# A minibinder on the helical face of FliE

The binder covers a helical surface of FliE, a flagellar hook-basal body complex protein from Bacillota. Acidic side chains, small polar groups and hydrophobic patches lie close together on this surface, and the 91-residue minibinder meets them with its first and second helices.

Target sequence: MIQRIGSNLPLSQVQNVASEQKTGFGEYLKNALNEVNRLEIEADSLTKKLAAGEDIDVHTVMIATEKASIALQLTMQVRNKAVEAYNEIMRMQV

Starting binder: MSEEELAELKEQIRRQKRKVENNVWAQIDAIRAKPEPSPQLVALARFMIEQHKSILRKFEERYGDVEDEVGRLIAGYRRAEEAAEAALDAA

Co-folded model of the target and the binder:
């Protein structure tokens, strides 16, 4: 629960951690979009195999398709909520 | 929005439109190729269309006015989805 950080970190390491956290959120979103792309490629492959007549359960294709769609929509919602919170904070400063 | 974030958004919209043109239409073509297509194939095509409608709604709600080109890309995606749905309805 309580996060433990080295108690005597140098100031430069503290600043690097803060910078990495900010960059880390941007990298998290980029990695999330890369994962969405991976899920879409998997769903596309299954869809094409089914269309070609391979013996694939349609429900498997539907699940893969929905997983990719949900992942994309959730990734966009997280980004939009972060942007809305940031803008609300900036609007409170006059 | 940063230029990088805007470019990523545009590419994502283009990608989703390409999925309609390629993957949904592959199912529509497979349905059309059979005299009595399986209800499962029709259900899959319909399900894929509903997923794209949900994605379109989010693009329109969140990004429809962010930039002129984004608006045009979203409109193109919507037209592609509407064309695929009309084709499936006629199948």
């Amino acid at each position: 629960m309580i996060q433990r950080i080295g108690s005597n970190l140098p100031l430069s390491q503290v600043q690097n951690v803060a910078s990495e956290q900010k960059t880390g959120f941007g990298e998290y979103l980029k990695n999330a979009l890369n994962e969405v792309n991976r899920l879409e490629i998997e769903a596309d492959s299954l869809t094409k195999k089914l269309a070609a007549g391979e013996d694939i359960d349609v429900h498997t294709v539907m699940i893969a398709t929905e997983k990719a769609s949900i992942a994309l929509q959730l990734t966009m919602q997280v980004r939009n909520k972060a942007v809305e919170a940031y803008n609300e904070i900036m609007r409170m400063q006059v | 929005m940063s230029e990088e974030e805007l470019a990523e958004l545009k590419e994502q919209i283009r990608r989703q439109k390409r999925k309609v043109e390629n993957n949904v239409w592959a199912q529509i073509d497979a349905i059309r190729a059979k005299p009595e297509p399986s209800p499962q194939l029709v259900a899959l095509a319909r399900f894929m269309i509903e997923q794209h409608k949900s994605i379109l709604r989010k693009f329109e709600e969140r990004y429809g006015d962010v930039e002129d080109e984004v608006g045009r890309l979203i409109a193109g995606y919507r037209r592609a989805e509407e064309a695929a749905e009309a084709a499936l309805d006629a199948a």

All structures and effects here are computed rather than measured, with each outcome drawn from a comparison of predicted interfaces. Each step mutates the running best and is judged against it, and mutations carry forward only where stated.

## The first helix and the tail

What follows from Q16K with A30G, when binder Q16 hydrogen-bonds to target E40 and touches target L72, and binder A30 rests on target A51? The pair is predicted to bind far worse, and no reliable pose emerges. Lysine may fit the glutamine's site poorly, and glycine may loosen the helix, but their effects cannot be separated.

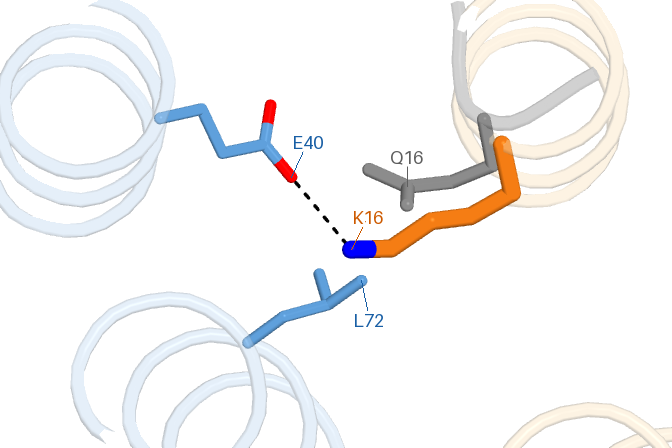
Q16K near target E40 and L72, with the old side chain gray, the new one orange and target residues blue. Each close-up shows one of several predicted models, with close polar atoms joined by dashes; the text goes by what most predictions agree on, which may be fewer bonds.

Does A91V matter, at a terminal binder residue with no lasting target contact? It is predicted to improve binding and joins the running best. Valine makes no steady contact either. Elsewhere, binder R62 trades its salt bridge with target E84 for a hydrogen bond to target Q77. The contacts offer no clear explanation for the gain.

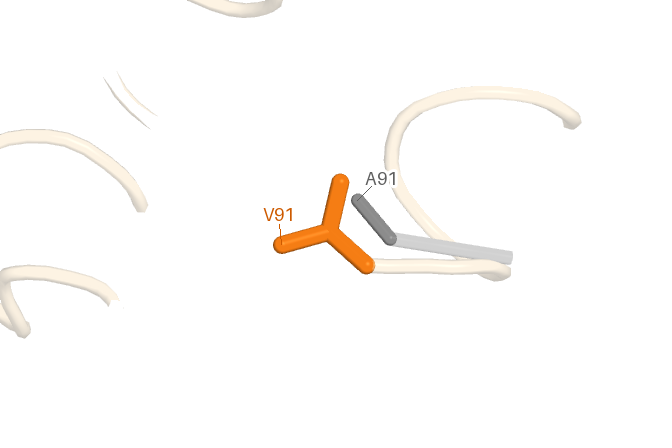
A91V, with no target residue close enough to be drawn.

## Packing along both helices

How does I55L fare on the second helix, where isoleucine lies against target L72 and Q73? It scores below the running best. Leucine touches the same residues, while binder R62 loses its hydrogen bond to target Q77. The two side chains differ in branching, so isoleucine's shape may simply fit better.

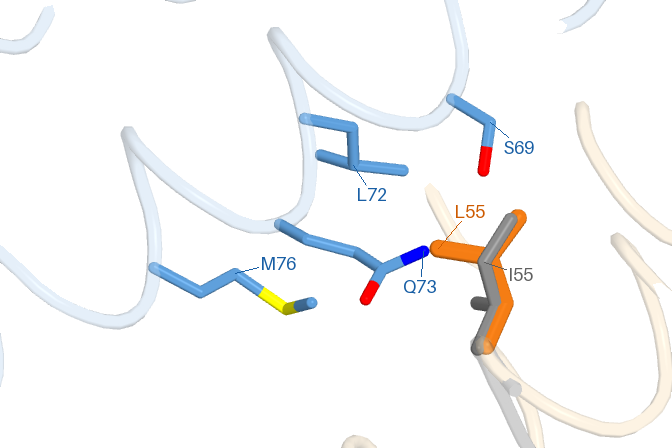
I55L among target S69, L72, Q73 and M76.

Binder Q27 leans on target T47 and hydrogen-bonds to its backbone, so what does Q27I do? The variant is predicted to bind better and becomes the running best. Isoleucine keeps contact with target T47 and reaches target A51, whose methyl groups plausibly suit a nonpolar partner. The gain comes despite losing both the backbone hydrogen bond and binder R62's bond to target Q77.

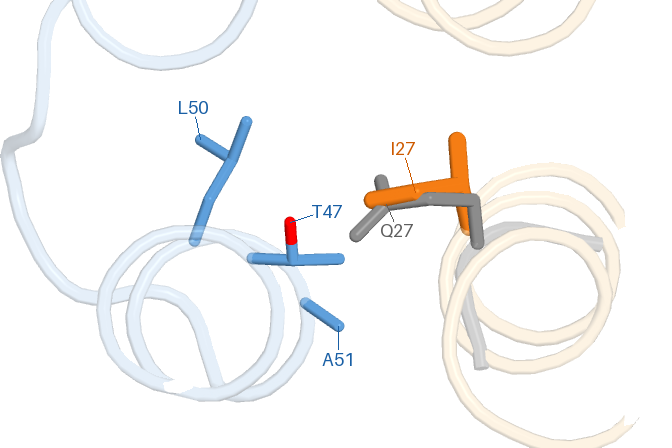
Q27I beside target T47, L50 and A51.

What is the effect of R62Y, given that arginine now touches target N80 and again pairs with target E84? It is predicted to impair binding greatly. Tyrosine lies against target Q77 and N80, and the binder shifts. New contacts form, but binder Q12 leaves target L72, binder Q16 loses its hydrogen bond to target E40, and binder K19 loses its salt bridge to target D44. In this background, accommodating the ring seems to displace the first helix.

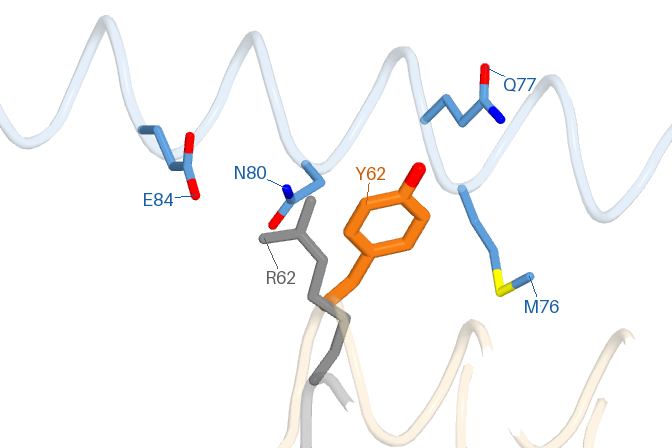
R62Y with target M76, Q77, N80 and E84.

How does A30F affect the spot where the binder's alanine meets target A51? It scores far below the running best, with no dependable placement on the target. The helices probably approach too closely here to admit a phenyl ring.

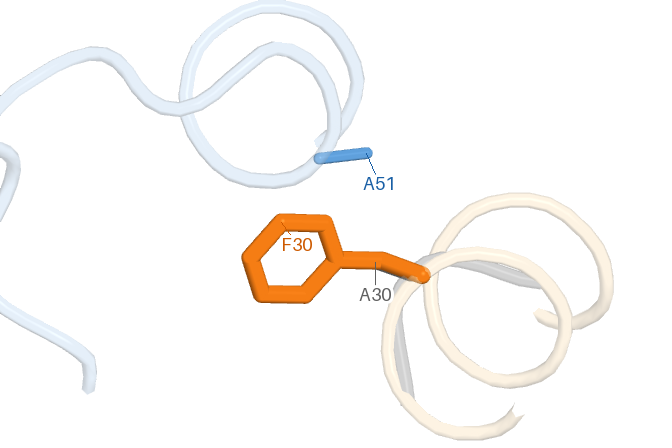
A30F near target A51, laid onto the earlier design's pose.

Binder L44 sits among target V58, V61 and M62, so what comes of L44E? The variant is predicted to bind much worse, and its position is uncertain. A likely cause is the cost of stripping water from a carboxylate and placing it among nonpolar side chains that cannot balance its charge.

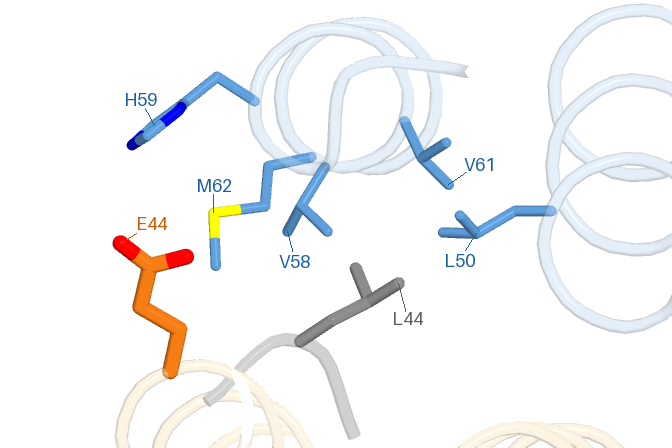
L44E laid onto the earlier design's pose, with target L50, V58, H59, V61 and M62.

What happens with Q12Y, which replaces a first-helix glutamine touching target L72? It is predicted to impair binding severely. Tyrosine still reaches L72, but binder Q16 no longer does. Binder K19 also loses its packing against target E40, as does binder Q51 against target S69. The larger side chain may disturb the fit of the surrounding interface.

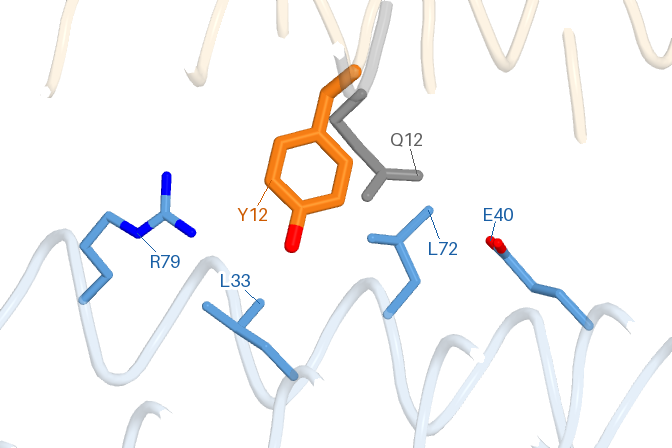
Q12Y with target L33, E40, L72 and R79.

## The acidic patch and the surface around target M76

How do N23E and A26W fare together, when binder N23 hydrogen-bonds to target D44 and lies against it and T47, while binder A26 only grazes target A51? They score far below the running best and yield no trustworthy pose. Glutamate could be repelled by D44, and tryptophan could crowd A51, so either or both may be responsible.

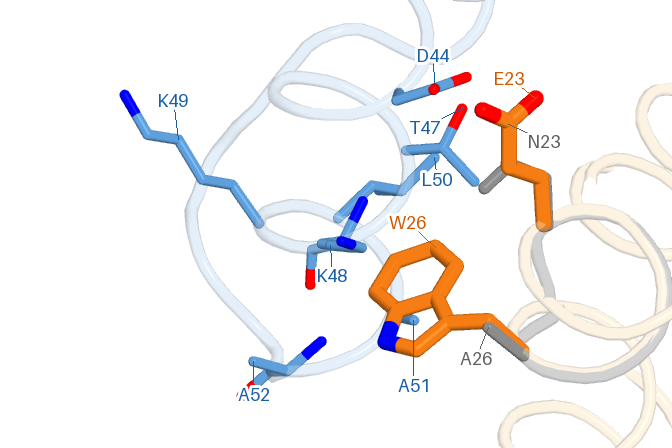
N23E and A26W laid onto the earlier design's pose, near target D44 and T47 through A52.

What does F59K do where the binder's phenylalanine rests on target M76? It is predicted to bind worse. Lysine finds no stable partner, and although binder K58 gains a hydrogen bond to target Q73, binder Q16, N23 and M48 each lose some packing. The methionine probably favors a broad ring over a flexible, charged chain.

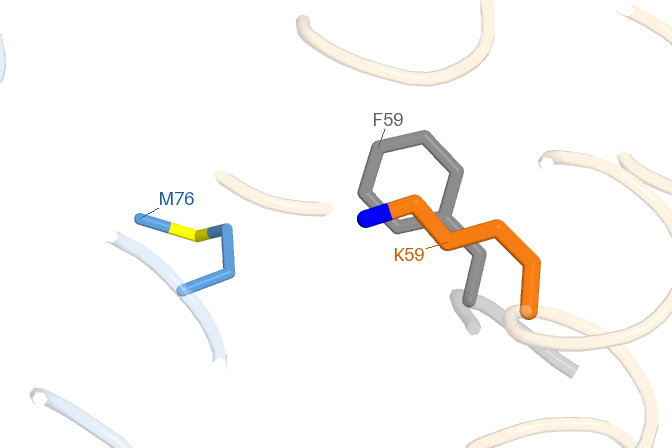
F59K beside target M76.

Next door, binder K58 lies along target Q73 and M76, so how does K58R compare? It scores about level with the running best and is not kept. Arginine preserves the packing and adds hydrogen bonds to target Q73 and Q77. Such bonds may do little more than replace those the groups already make with water.

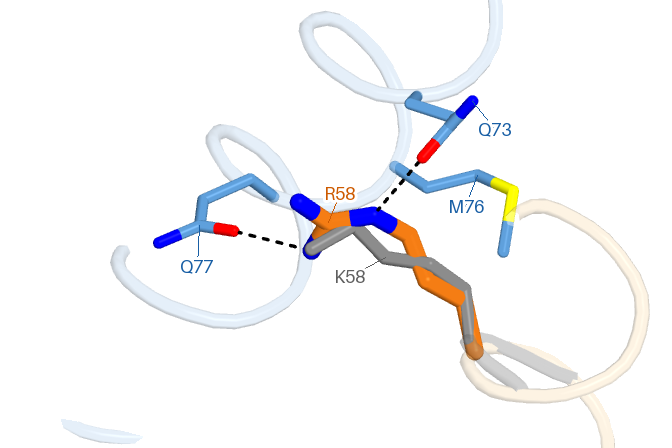
K58R with target Q73, M76 and Q77.

What results from K19N with F59I, when binder K19 touches target E40 and forms a salt bridge with target D44, and binder F59 covers target M76? The pair is predicted to bind far worse. The binder adopts a different pose, with its N19 against target A85, hydrogen-bonded to the backbone, and its I59 on target V94. Removing a charge pair and an aromatic contact together may undermine the original site, though neither mutation is isolated.

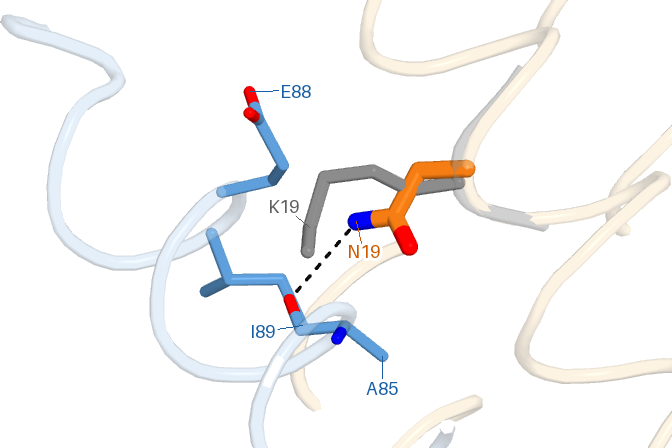
K19N near target A85, E88 and I89, with the old binder laid onto the variant's pose.

How do M1D and E5Y affect the binder's amino end, where M1 just brushes target R79 and E5 forms a salt bridge with it? They are predicted to impair binding sharply, leaving no well-defined pose. Loss of the salt bridge is a plausible cause, but a contribution from M1D cannot be excluded.

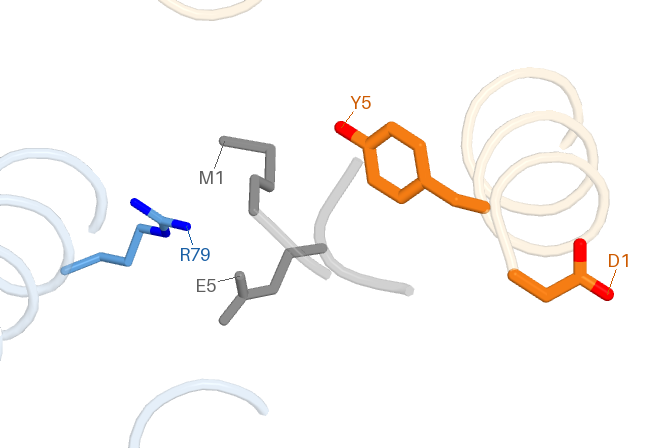
E5Y and M1D near target R79, laid onto the earlier design's pose.

Binder R15 hydrogen-bonds to target N37 and pairs with the charge of target E40, so what does R15E bring? Predicted binding is about unchanged, and the running best stands. Glutamate sits near the like-charged E40, and binder R62 loses its packing against target N80. The contacts do not explain this tolerance, though water may screen the charges.

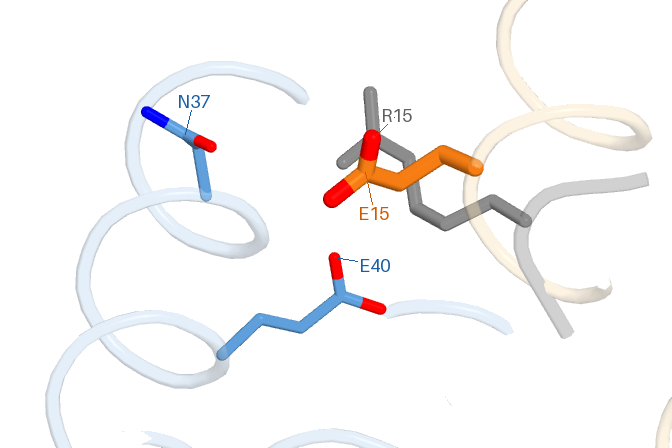
R15E with target N37 and E40.

What about N23D, which replaces the asparagine that hydrogen-bonds to target D44 and touches both D44 and T47? It scores far below the running best, and the binder cannot be placed with confidence. Aspartate has nearly the same shape, but it exchanges a hydrogen-bond donor for a negative charge. That suggests acids are unwelcome beside D44, consistent with the earlier pair containing N23E.

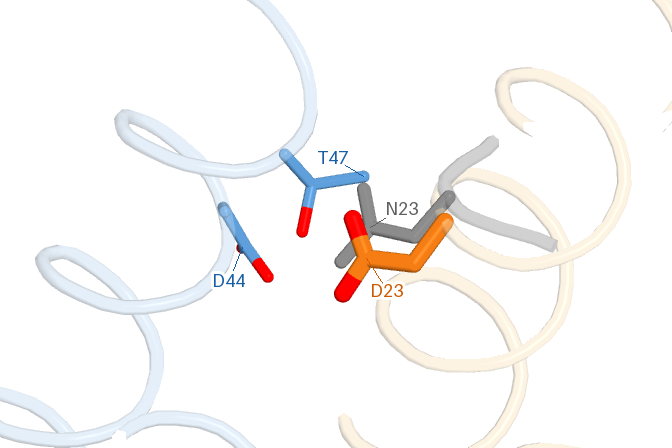
N23D laid onto the earlier design's pose, beside target D44 and T47.

How does R15Q fare, putting a neutral amide in place of the arginine that engages target N37 and E40? It is predicted to bind about as well and is not carried forward. Glutamine hydrogen-bonds to E40, while binder R62 again leaves target N80. With positive, negative and neutral residues scoring alike, position 15 appears to contribute little.

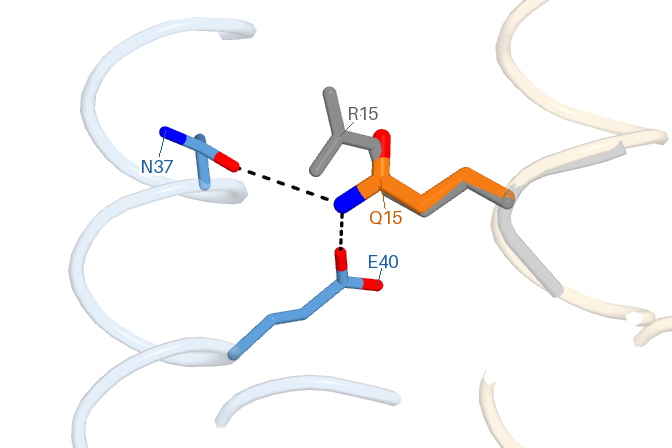
R15Q with target N37 and E40.

## The second helix and its neighbors

What changes with M48T, where the binder's methionine reaches target T47? The variant scores roughly even with the running best, which keeps its methionine. Threonine touches target T65 instead, binder Q51 gains contact with target E66, and binder N23 loses contact with target T47. These small exchanges may cancel out.

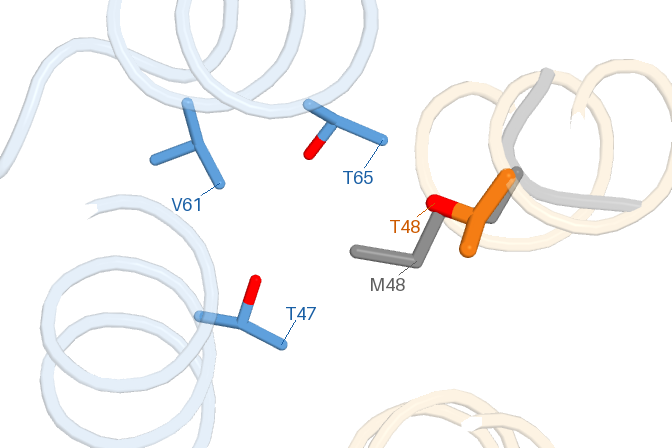
M48T among target T47, V61 and T65.

What do F59Y and R62Y do together, when binder F59 rests on target M76 and binder R62 touches target N80 and pairs with target E84? They are predicted to improve binding, and both enter the running best. Binder Y59 stays on M76, while binder Y62 spans target M76, Q77 and N80. Binder Y63 also settles on M76, giving up its hydrogen bond to N80.

The rings appear to form an aromatic cluster around the methionine. Since R62Y alone scores far lower, its effect seems to depend on position 59. F59Y is not tested alone, so its independent value is unknown.

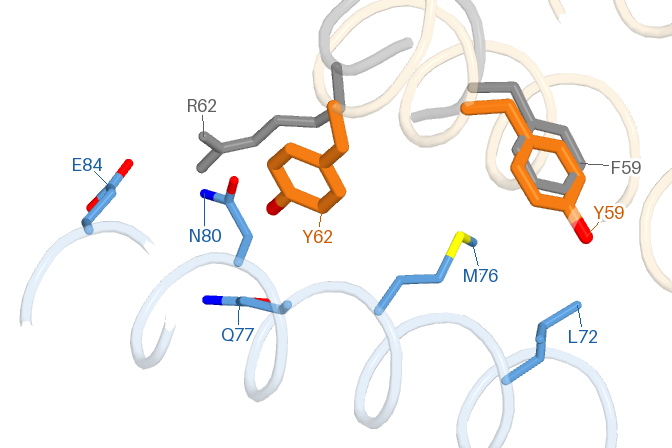
R62Y and F59Y with target L72, M76, Q77, N80 and E84.

How do Q12I and Y63W fare, when binder Q12 touches target L72 and binder Y63 lies against target M76 and R79? The variant is predicted to bind much worse. The pose shifts, binder I12 meets target L33, and binder W63 retains only R79. Binder K19 loses its hold on target E40 and D44. Either mutation may push the binder out of alignment.

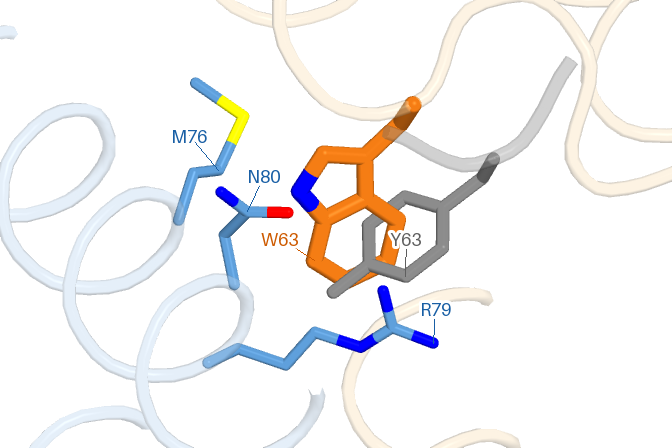
Y63W with target M76, R79 and N80.

## The whole interface

The overall best design carries Q27I, F59Y, R62Y and A91V. It is predicted to bind far better than the start, and its interface is modelled with confidence.

Final binder: MSEEELAELKEQIRRQKRKVENNVWAIIDAIRAKPEPSPQLVALARFMIEQHKSILRKYEEYYGDVEDEVGRLIAGYRRAEEAAEAALDAV

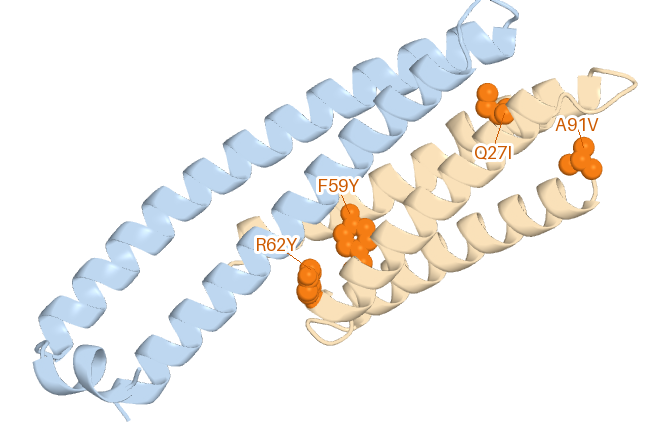
The final complex, with the target pale blue, the binder pale orange and side chains that differ from the start as orange spheres.

The predictions favor a binder with nonpolar packing at both ends of the site. At one end, binder L44 fills the patch formed by target V58, V61 and M62, binder I27 covers target T47 and A51, and a small alanine suits position 30. Toward the other, isoleucine is preferred to leucine at binder position 55, against target L72, and tyrosines at binder positions 59, 62 and 63 surround target M76. Y62 is favored only alongside Y59.

The acidic patch calls for hydrogen-bond donors and a well-placed positive charge: binder Q16 toward target E40, and binder K19 and N23 toward target D44. The evidence is cleanest for N23, since the others change only in pairs. Binder positions 15, 48 and 58 tolerate the replacements tried.

The predictions argue against acids at binder positions 23 and 44, bulky rings at 12 and 30, lysine at 59, and mutations that pull the first helix away from the target's acidic patch.